# Designing a minibinder for Pneumocystis POP5

The target is the ribonuclease P/MRP protein subunit POP5 from Pneumocystis.

Target sequence: MVRFKSRYIVFQIFQENQLISTLFNTNWTEHKPFIPIKLSDKLTTLTSHNLLNLIKEHVYLNFGDWGQGLIAASLNIKYYSPATHTGIIRVSRQHYRLVWAVLTFIKTIQDQPILIRVLRINGTIKKAKMFLIQRNQDLLIKEKFRKNI

Starting minibinder: QSFRSFGEFAELLLDLAKEASGDDAIFFKALENGFNIFLERAEAAGDEEKVERVKKEYQEGLKRMRKLMEEQERERREEEQQ

Co-folded model of the target and the binder:
């Protein structure tokens, strides 16, 4: 039986109204109230399927057939939350940096200016899921408190 | 985990370029694209020290990428003459 070594890229997509905090190198656990997603969310139809296709498209645009061949067998989206625009990308240990570079180059999704920030890179899906579940819970708790004030 | 400087991003591109042969233009364009993104971020943050660092790292990255491409081309020509 063959086992592939993988890396799990945990990411969040920030829309234009969120970009200032990202540009100041703030960690993902900021204590400030988070921007209400419902009021400014313009990525309501984004799915893991069309995001995966977008990433593959940018691999080809930036690195051609060479890049596409390196990640074709390993690249997948293991989790994506439309509510928080967070997710987990699986990719081979040897080539995850190619995908990281591609995520850095993506500047728009569905004609909206965005930034994809890599939050963490884990060697196991369990660690990646635990990290993102806690982060998503914290984000949703902060959103609830904001609306009730 | 890692939100990194442009210098570390440039190192990643140099490593990728070592694995690819024969397509210099892709990696120079990728380096320029990364520079513009990191520069825009530094300018938006109002961080003049980081703006200057990004510019310096880009010039260094260009020099290193050109040297890498020249070495690869020289090695290719030497192999053809043997």
């Amino acid at each position: 039986m063959v086992r592939f070594k993988s890396r799990y890229i945990v990411f969040q997509i920030f829309q234009e109204n969120q970009l200032i905090s990202t540009l100041f190198n703030t960690n993902w656990t900021e204590h400030k109230p988070f921007i209400p997603i419902k009021l400014s969310d313009k990525l309501t139809t984004l799915t893991s399927h069309n995001l995966l296709n977008l990433i593959k498209e940018h691999v080809y645009l930036n690195f051609g057939d060479w890049g596409q061949g390196l990640i074709a067998a390993s690249l997948n989206i293991k989790y994506y939350s439309p509510a928080t625009h967070t997710g987990i990308i699986r990719v081979s240990r040897q080539h995850y940096r190619l995908v990281w570079a591609v995520l850095t180059f993506i500047k728009t999704i569905q004609d909206q200016p965005i930034l994809i920030r890599v939050l963490r890179i884990n060697g196991t899906i369990k660690k990646a899921k635990m990290f993102l579940i806690q982060r998503n819970q914290d984000l949703l708790i902060k959103e609830k408190f904001r609306k009730n004030i | 985990q890692s939100f990194r400087s442009f210098g570390e991003f440039a190192e990643l591109l140099l490593d990728l370029a070592k694995e690819a042969s024969g397509d210099d233009a892709i990696f120079f364009k990728a380096l320029e694209n990364g520079f513009n993104i990191f520069l825009e971020r530094a300018e938006a943050a109002g961080d003049e020290e980081k703006v200057e660092r990004v510019k310096k790292e880009y010039q260094e990255g260009l020099k290193r990428m050109r040297k890498l491409m020249e070495e690869q081309e020289r090695e290719r020509r030497e192999e053809e003459q043997q």

Every structure and outcome here is a computer prediction, not a laboratory measurement.

## The N-terminus and the two helices

The first mutant, Q1W with I26N, performs about like the starting design in silico, so the start remains the reference. Binder Trp1 rests against target Arg120 and Ile121, which glutamine only brushed, while binder Asn26 gives up isoleucine's contact with target Phe63. Gains and losses may cancel.

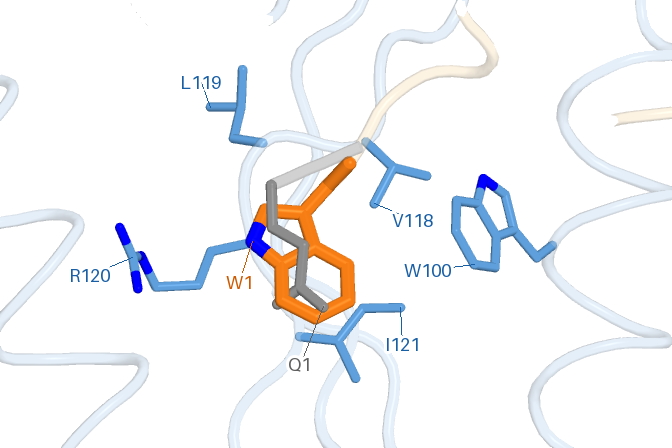
Q1W near target Arg120 and Ile121, with the old side chain gray, the new one orange and target residues blue. Throughout, dashed lines are the polar contacts of just the one model drawn; the text counts only contacts that most of the models share.

Q1Y with L16D is expected to hurt badly, and no reliable pose emerges. Binder Leu16 lay against target Phe63, Trp66 and Leu98. Putting a charge on that greasy patch is the likelier culprit, since an aromatic at position 1 has just been tolerated.

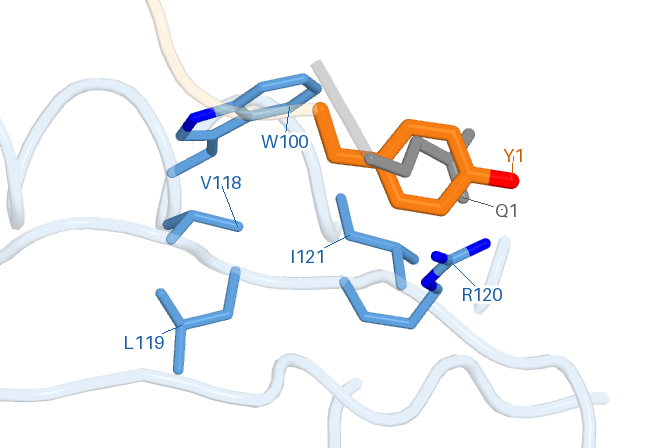
Q1Y with target Trp100 and Val118 through Ile121.

F9L with R41I underperforms the reference in silico. Binder Phe9 spans target Ala101, Thr104 and Phe105, but the smaller leucine no longer reaches Thr104. Binder Ile41 keeps arginine's contact with target Leu23, which suggests that losing the ring is the costlier change.

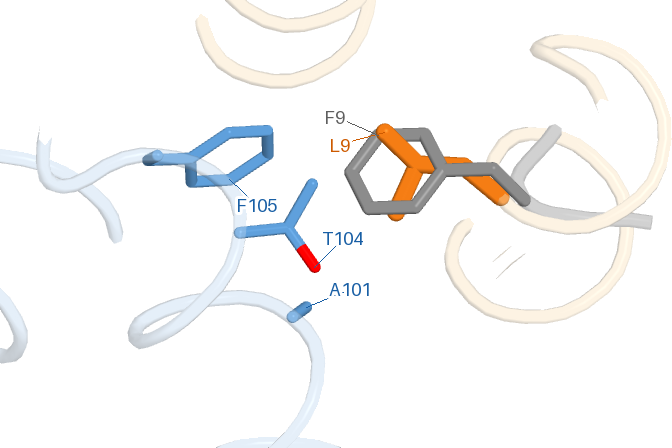
F9L beside target Ala101, Thr104 and Phe105.

Pairing I26F with A45S is expected to hurt. Binder Phe26 still meets target Phe63 and adds Gly64, while binder Ser45 grazes target Phe24 but no longer Leu23. These modest differences do not explain the decline.

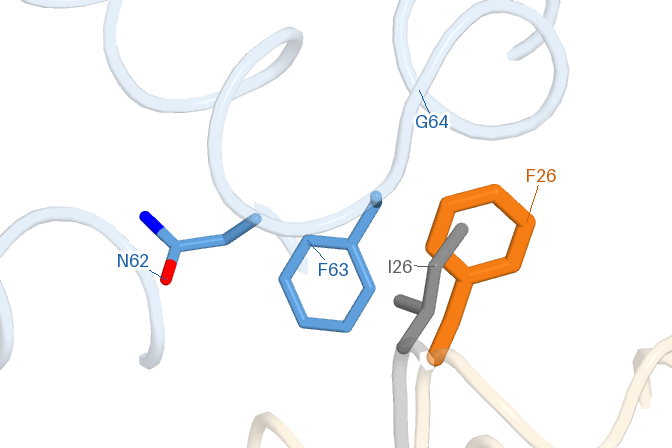
I26F beside target Asn62, Phe63 and Gly64.

## Helix 1 and the patch around target Arg97

R4S with L12M outperforms the reference in silico, and both mutations carry forward. The flexible binder Met12 keeps leucine's contact with target Arg97 and extends to Ala101. Binder position 4 has no lasting contact either way, but nearby Ser2 gains a hydrogen bond to the backbone of target Val118. Either mutation could be responsible.

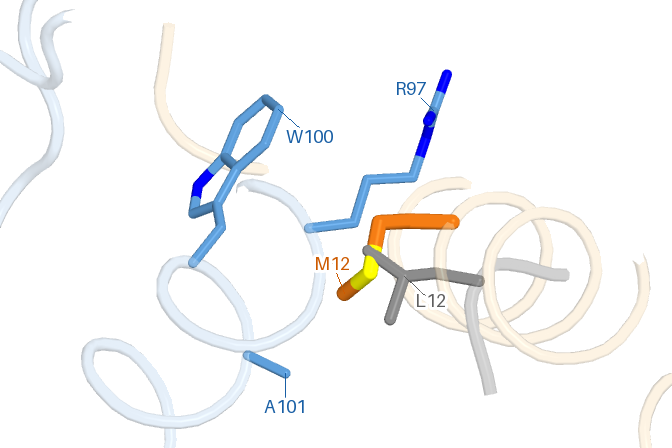
L12M among target Arg97, Trp100 and Ala101.

Combining M12P with E19D is expected to hurt severely. The binder adopts another pose: its Pro12 leaves target Arg97 and Ala101 to skim Tyr79, Ser81, Thr84 and Asn136, and its Asp19 ends up near target Lys129. Proline lacks the backbone NH that helices depend on, so it plausibly disrupts helix 1.

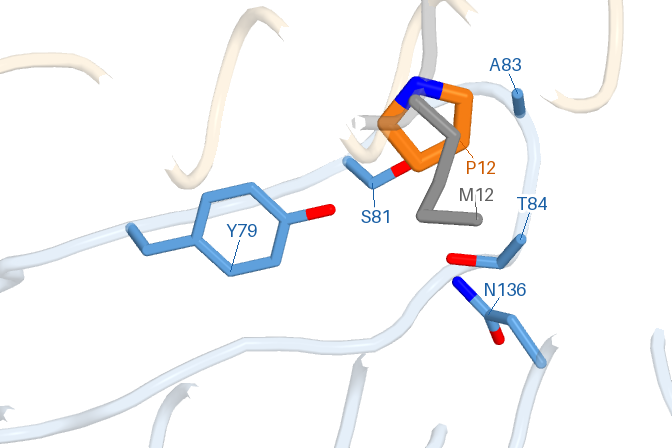
M12P near target Tyr79, Ser81, Thr84 and Asn136, with the old binder laid onto the new pose.

## Around target Phe63, Phe105 and Val118

Q1S with A30N underperforms by a wide margin in silico. Binder position 1 makes only glancing contact before and after. Like alanine, binder Asn30 sits against target Phe63 and Phe105, and it adds a hydrogen bond to the backbone of target Asn62. However, the pose shifts and binder Asn33 loses its own hydrogen bond to Asn62, hinting at crowding.

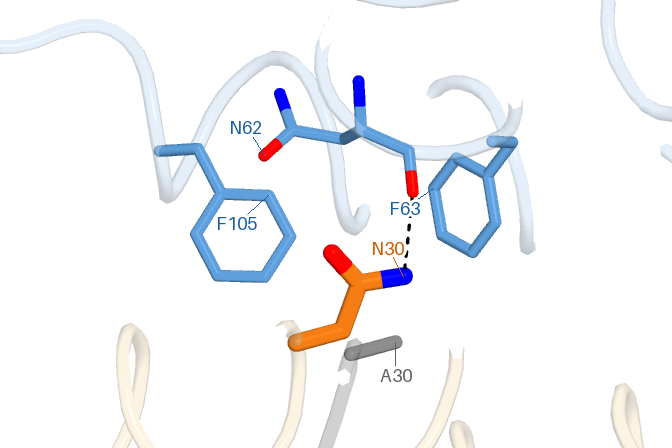
A30N among target Asn62, Phe63 and Phe105.

With K29R as its partner, A30N is expected to hurt greatly. Binder Arg29 just brushes target Leu61 and Asn62, where lysine had no steady contact, and binder Asn30 makes the same backbone hydrogen bond. Suspicion falls on the shared asparagine, perhaps too large and polar for a spot against two aromatic rings.

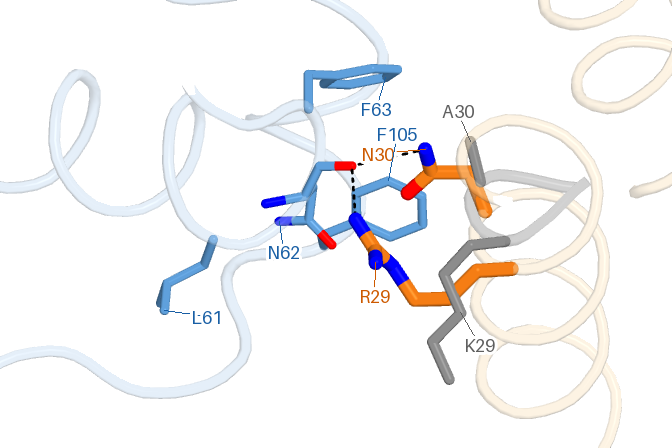
A30N and K29R near target Leu61, Asn62, Phe63 and Phe105.

The F9L and A30N mutant underperforms in silico. Binder Asn30 again bonds to target Asn62, while binder Leu9 holds only target Ala101, letting go of Thr104 and Phe105. The contacts do not explain why this drop is smaller than in the other Asn30 mutants.

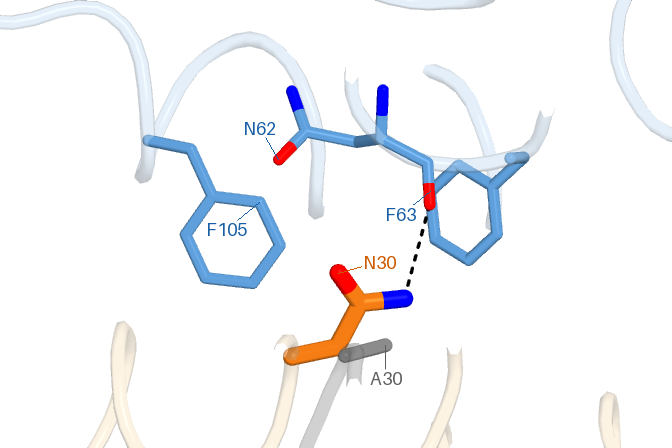
A30N, from the mutant that also carries F9L, with target Asn62, Phe63 and Phe105.

For Q1I with A30L, the mutations are expected to hurt considerably. Binder Ile1 loses glutamine's faint contacts. Binder Leu30 meets target Asn62 as well as Phe63 and Phe105, and the hydrogen bond from binder Asn33 disappears again. Leucine is nonpolar, so size may be the common problem at position 30.

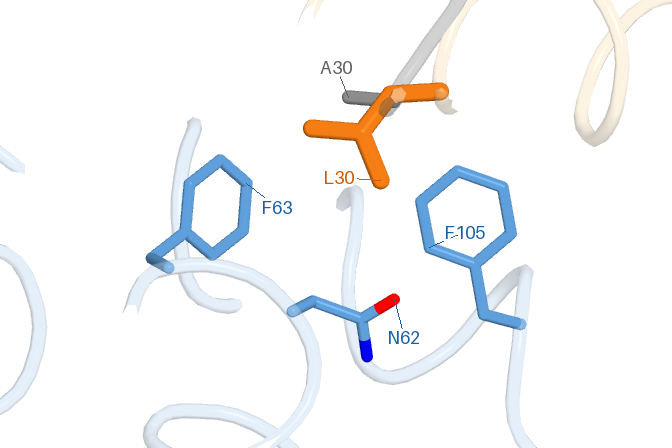
A30L against target Asn62, Phe63 and Phe105.

S2G with E19L falls far below the reference in silico. Binder Gly2 keeps the backbone-to-backbone hydrogen bond with target Val118, but loses the one made by serine's hydroxyl and may loosen the terminus. Binder Leu19 grazes target Trp66, Gln94 and His95, whereas glutamate lay near Gln94 and the oppositely charged Arg97. Either change could matter.

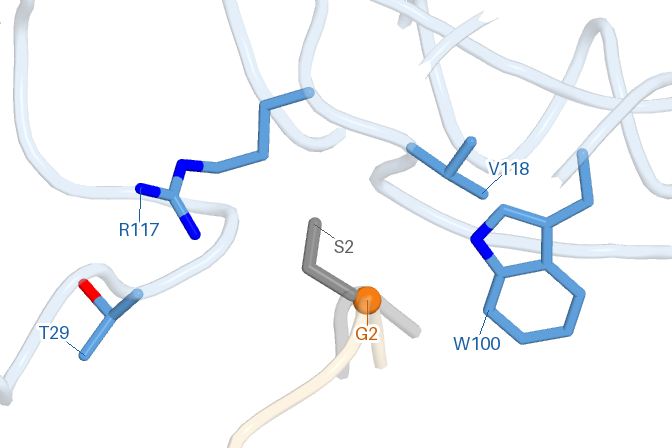
S2G near target Trp100, Arg117 and Val118.

E19W with A30K is expected to hurt heavily, leaving no trustworthy pose to inspect. Lysine brings length and charge to where binder Ala30 nestled against target Phe63 and Phe105, consistent with a tight site. The bulky binder Trp19 may also contribute.

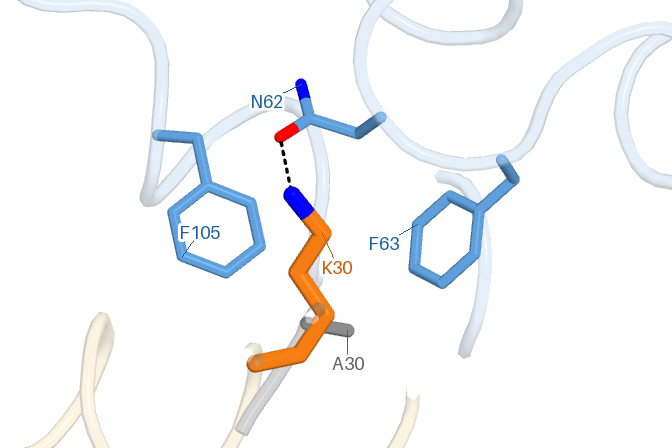
A30K with target Asn62, Phe63 and Phe105.

## Around target Trp66 and Trp100

L16I with D23Q is expected to help, and this mutant becomes the reference. Binder Ile16 keeps target Leu98 and trades Phe63 for Arg97. In the loop, binder Gln23 lies against target Trp66, where aspartate made no steady contact, and binder Met12 now reaches target Trp100. A longer, neutral side chain plausibly suits the Trp66 ring, though the mutations share the credit.

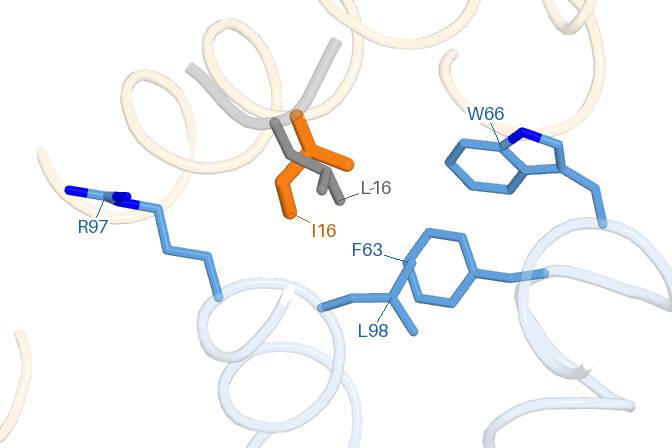
L16I among target Phe63, Trp66, Arg97 and Leu98.

M12L with L31I outperforms that reference in silico and replaces it. The restored binder Leu12 meets target Arg97, Trp100 and Ala101, just as methionine did. Binder position 31 stays off the target, but binder Phe27 regains target Phe63 as Ala30 loses it. A subtle repacking of the helices is one possible explanation.

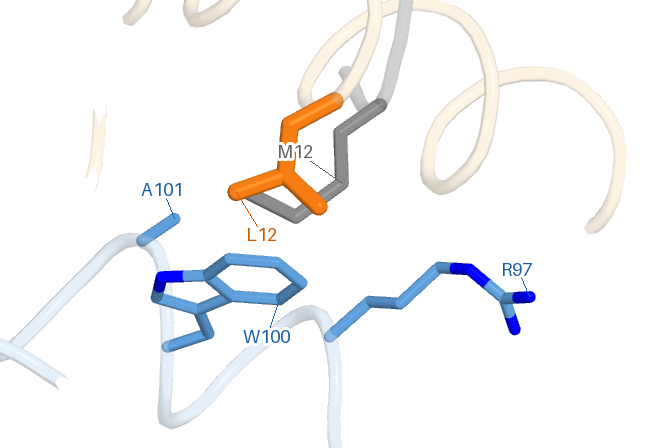
M12L among target Arg97, Trp100 and Ala101.

## The far end of helix 2

Together, G34M and R41W are expected to hurt sharply. Binder Met34 presses on target Thr104 and Phe105, where glycine only skimmed Phe105, and binder Trp41 settles on target Leu115, which arginine merely grazed. Despite the added contact, this much bulk may keep the helix from seating well.

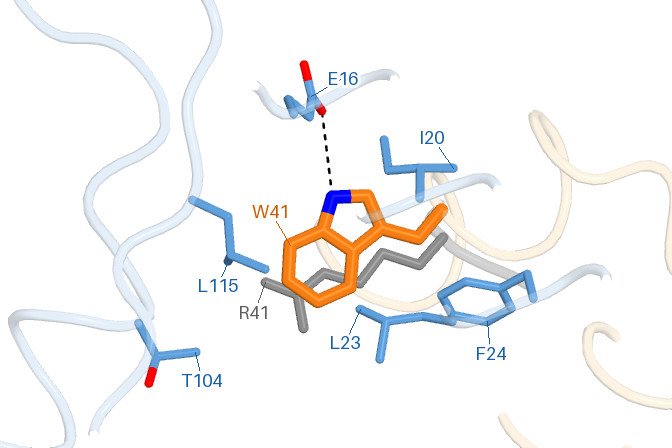
R41W with target Leu23, Phe24, Thr104 and Leu115.

S4D with A44W makes little difference in silico and is not kept. Binder Asp4 brushes target Arg117 and binder Trp44 brushes target Leu23, where neither predecessor had a steady contact. Both positions appear peripheral.

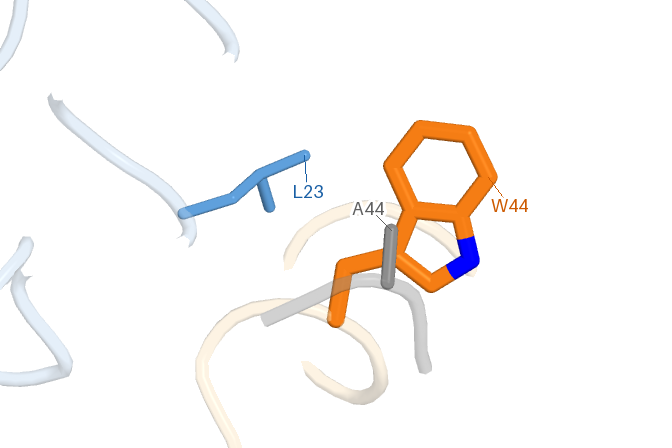
A44W near target Leu23.

## The whole interface

The best design is the reference set by M12L and L31I. It differs from the start by R4S, L16I, D23Q and L31I, far outperforms it in silico and has a confidently predicted interface.

Final minibinder: QSFSSFGEFAELLLDIAKEASGQDAIFFKAIENGFNIFLERAEAAGDEEKVERVKKEYQEGLKRMRKLMEEQERERREEEQQ

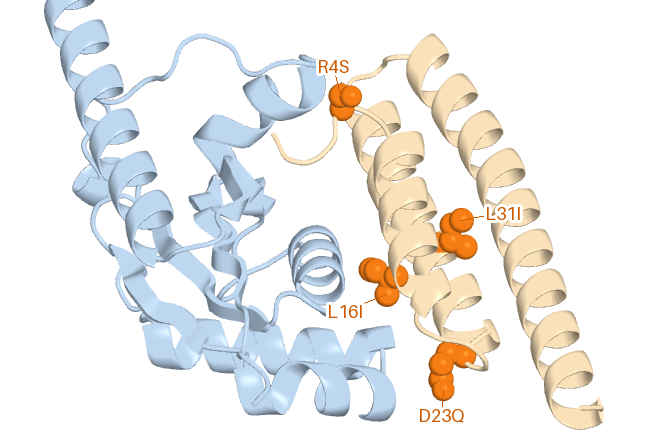
The final complex, with the target pale blue, the binder pale orange and side chains that differ from the start as orange spheres.

The predictions favor a mostly hydrophobic binder face fitted to the target's helices. On helix 1, that means an aromatic Phe9 over target Ala101, Thr104 and Phe105, leucine or methionine at 12 by target Arg97 and Trp100, and a branched nonpolar residue such as Ile16 on target Leu98. Binder Ala20, Gln23 and Phe27 cover target Trp66, while binder Ile26 and Phe27 cover target Phe63. Further along helix 2, binder Asn33 and Ile37 rest on target Phe105, and binder Glu40 forms a salt bridge with target Lys107. At the N-terminus, binder Ser2 offers its hydroxyl to the backbone of target Val118, and binder Phe3 lies on target Trp100 and Thr104.

Because mutations came in pairs, the warnings are inferences. The predictions disfavor enlarging binder Ala30 above all, along with proline at 12, aspartate at 16, a smaller side chain at 9 and added bulk at 34 and 41 together. They also favor keeping binder Ser2 and Glu19. Across this surface, a close fit seems to matter more than extra contact.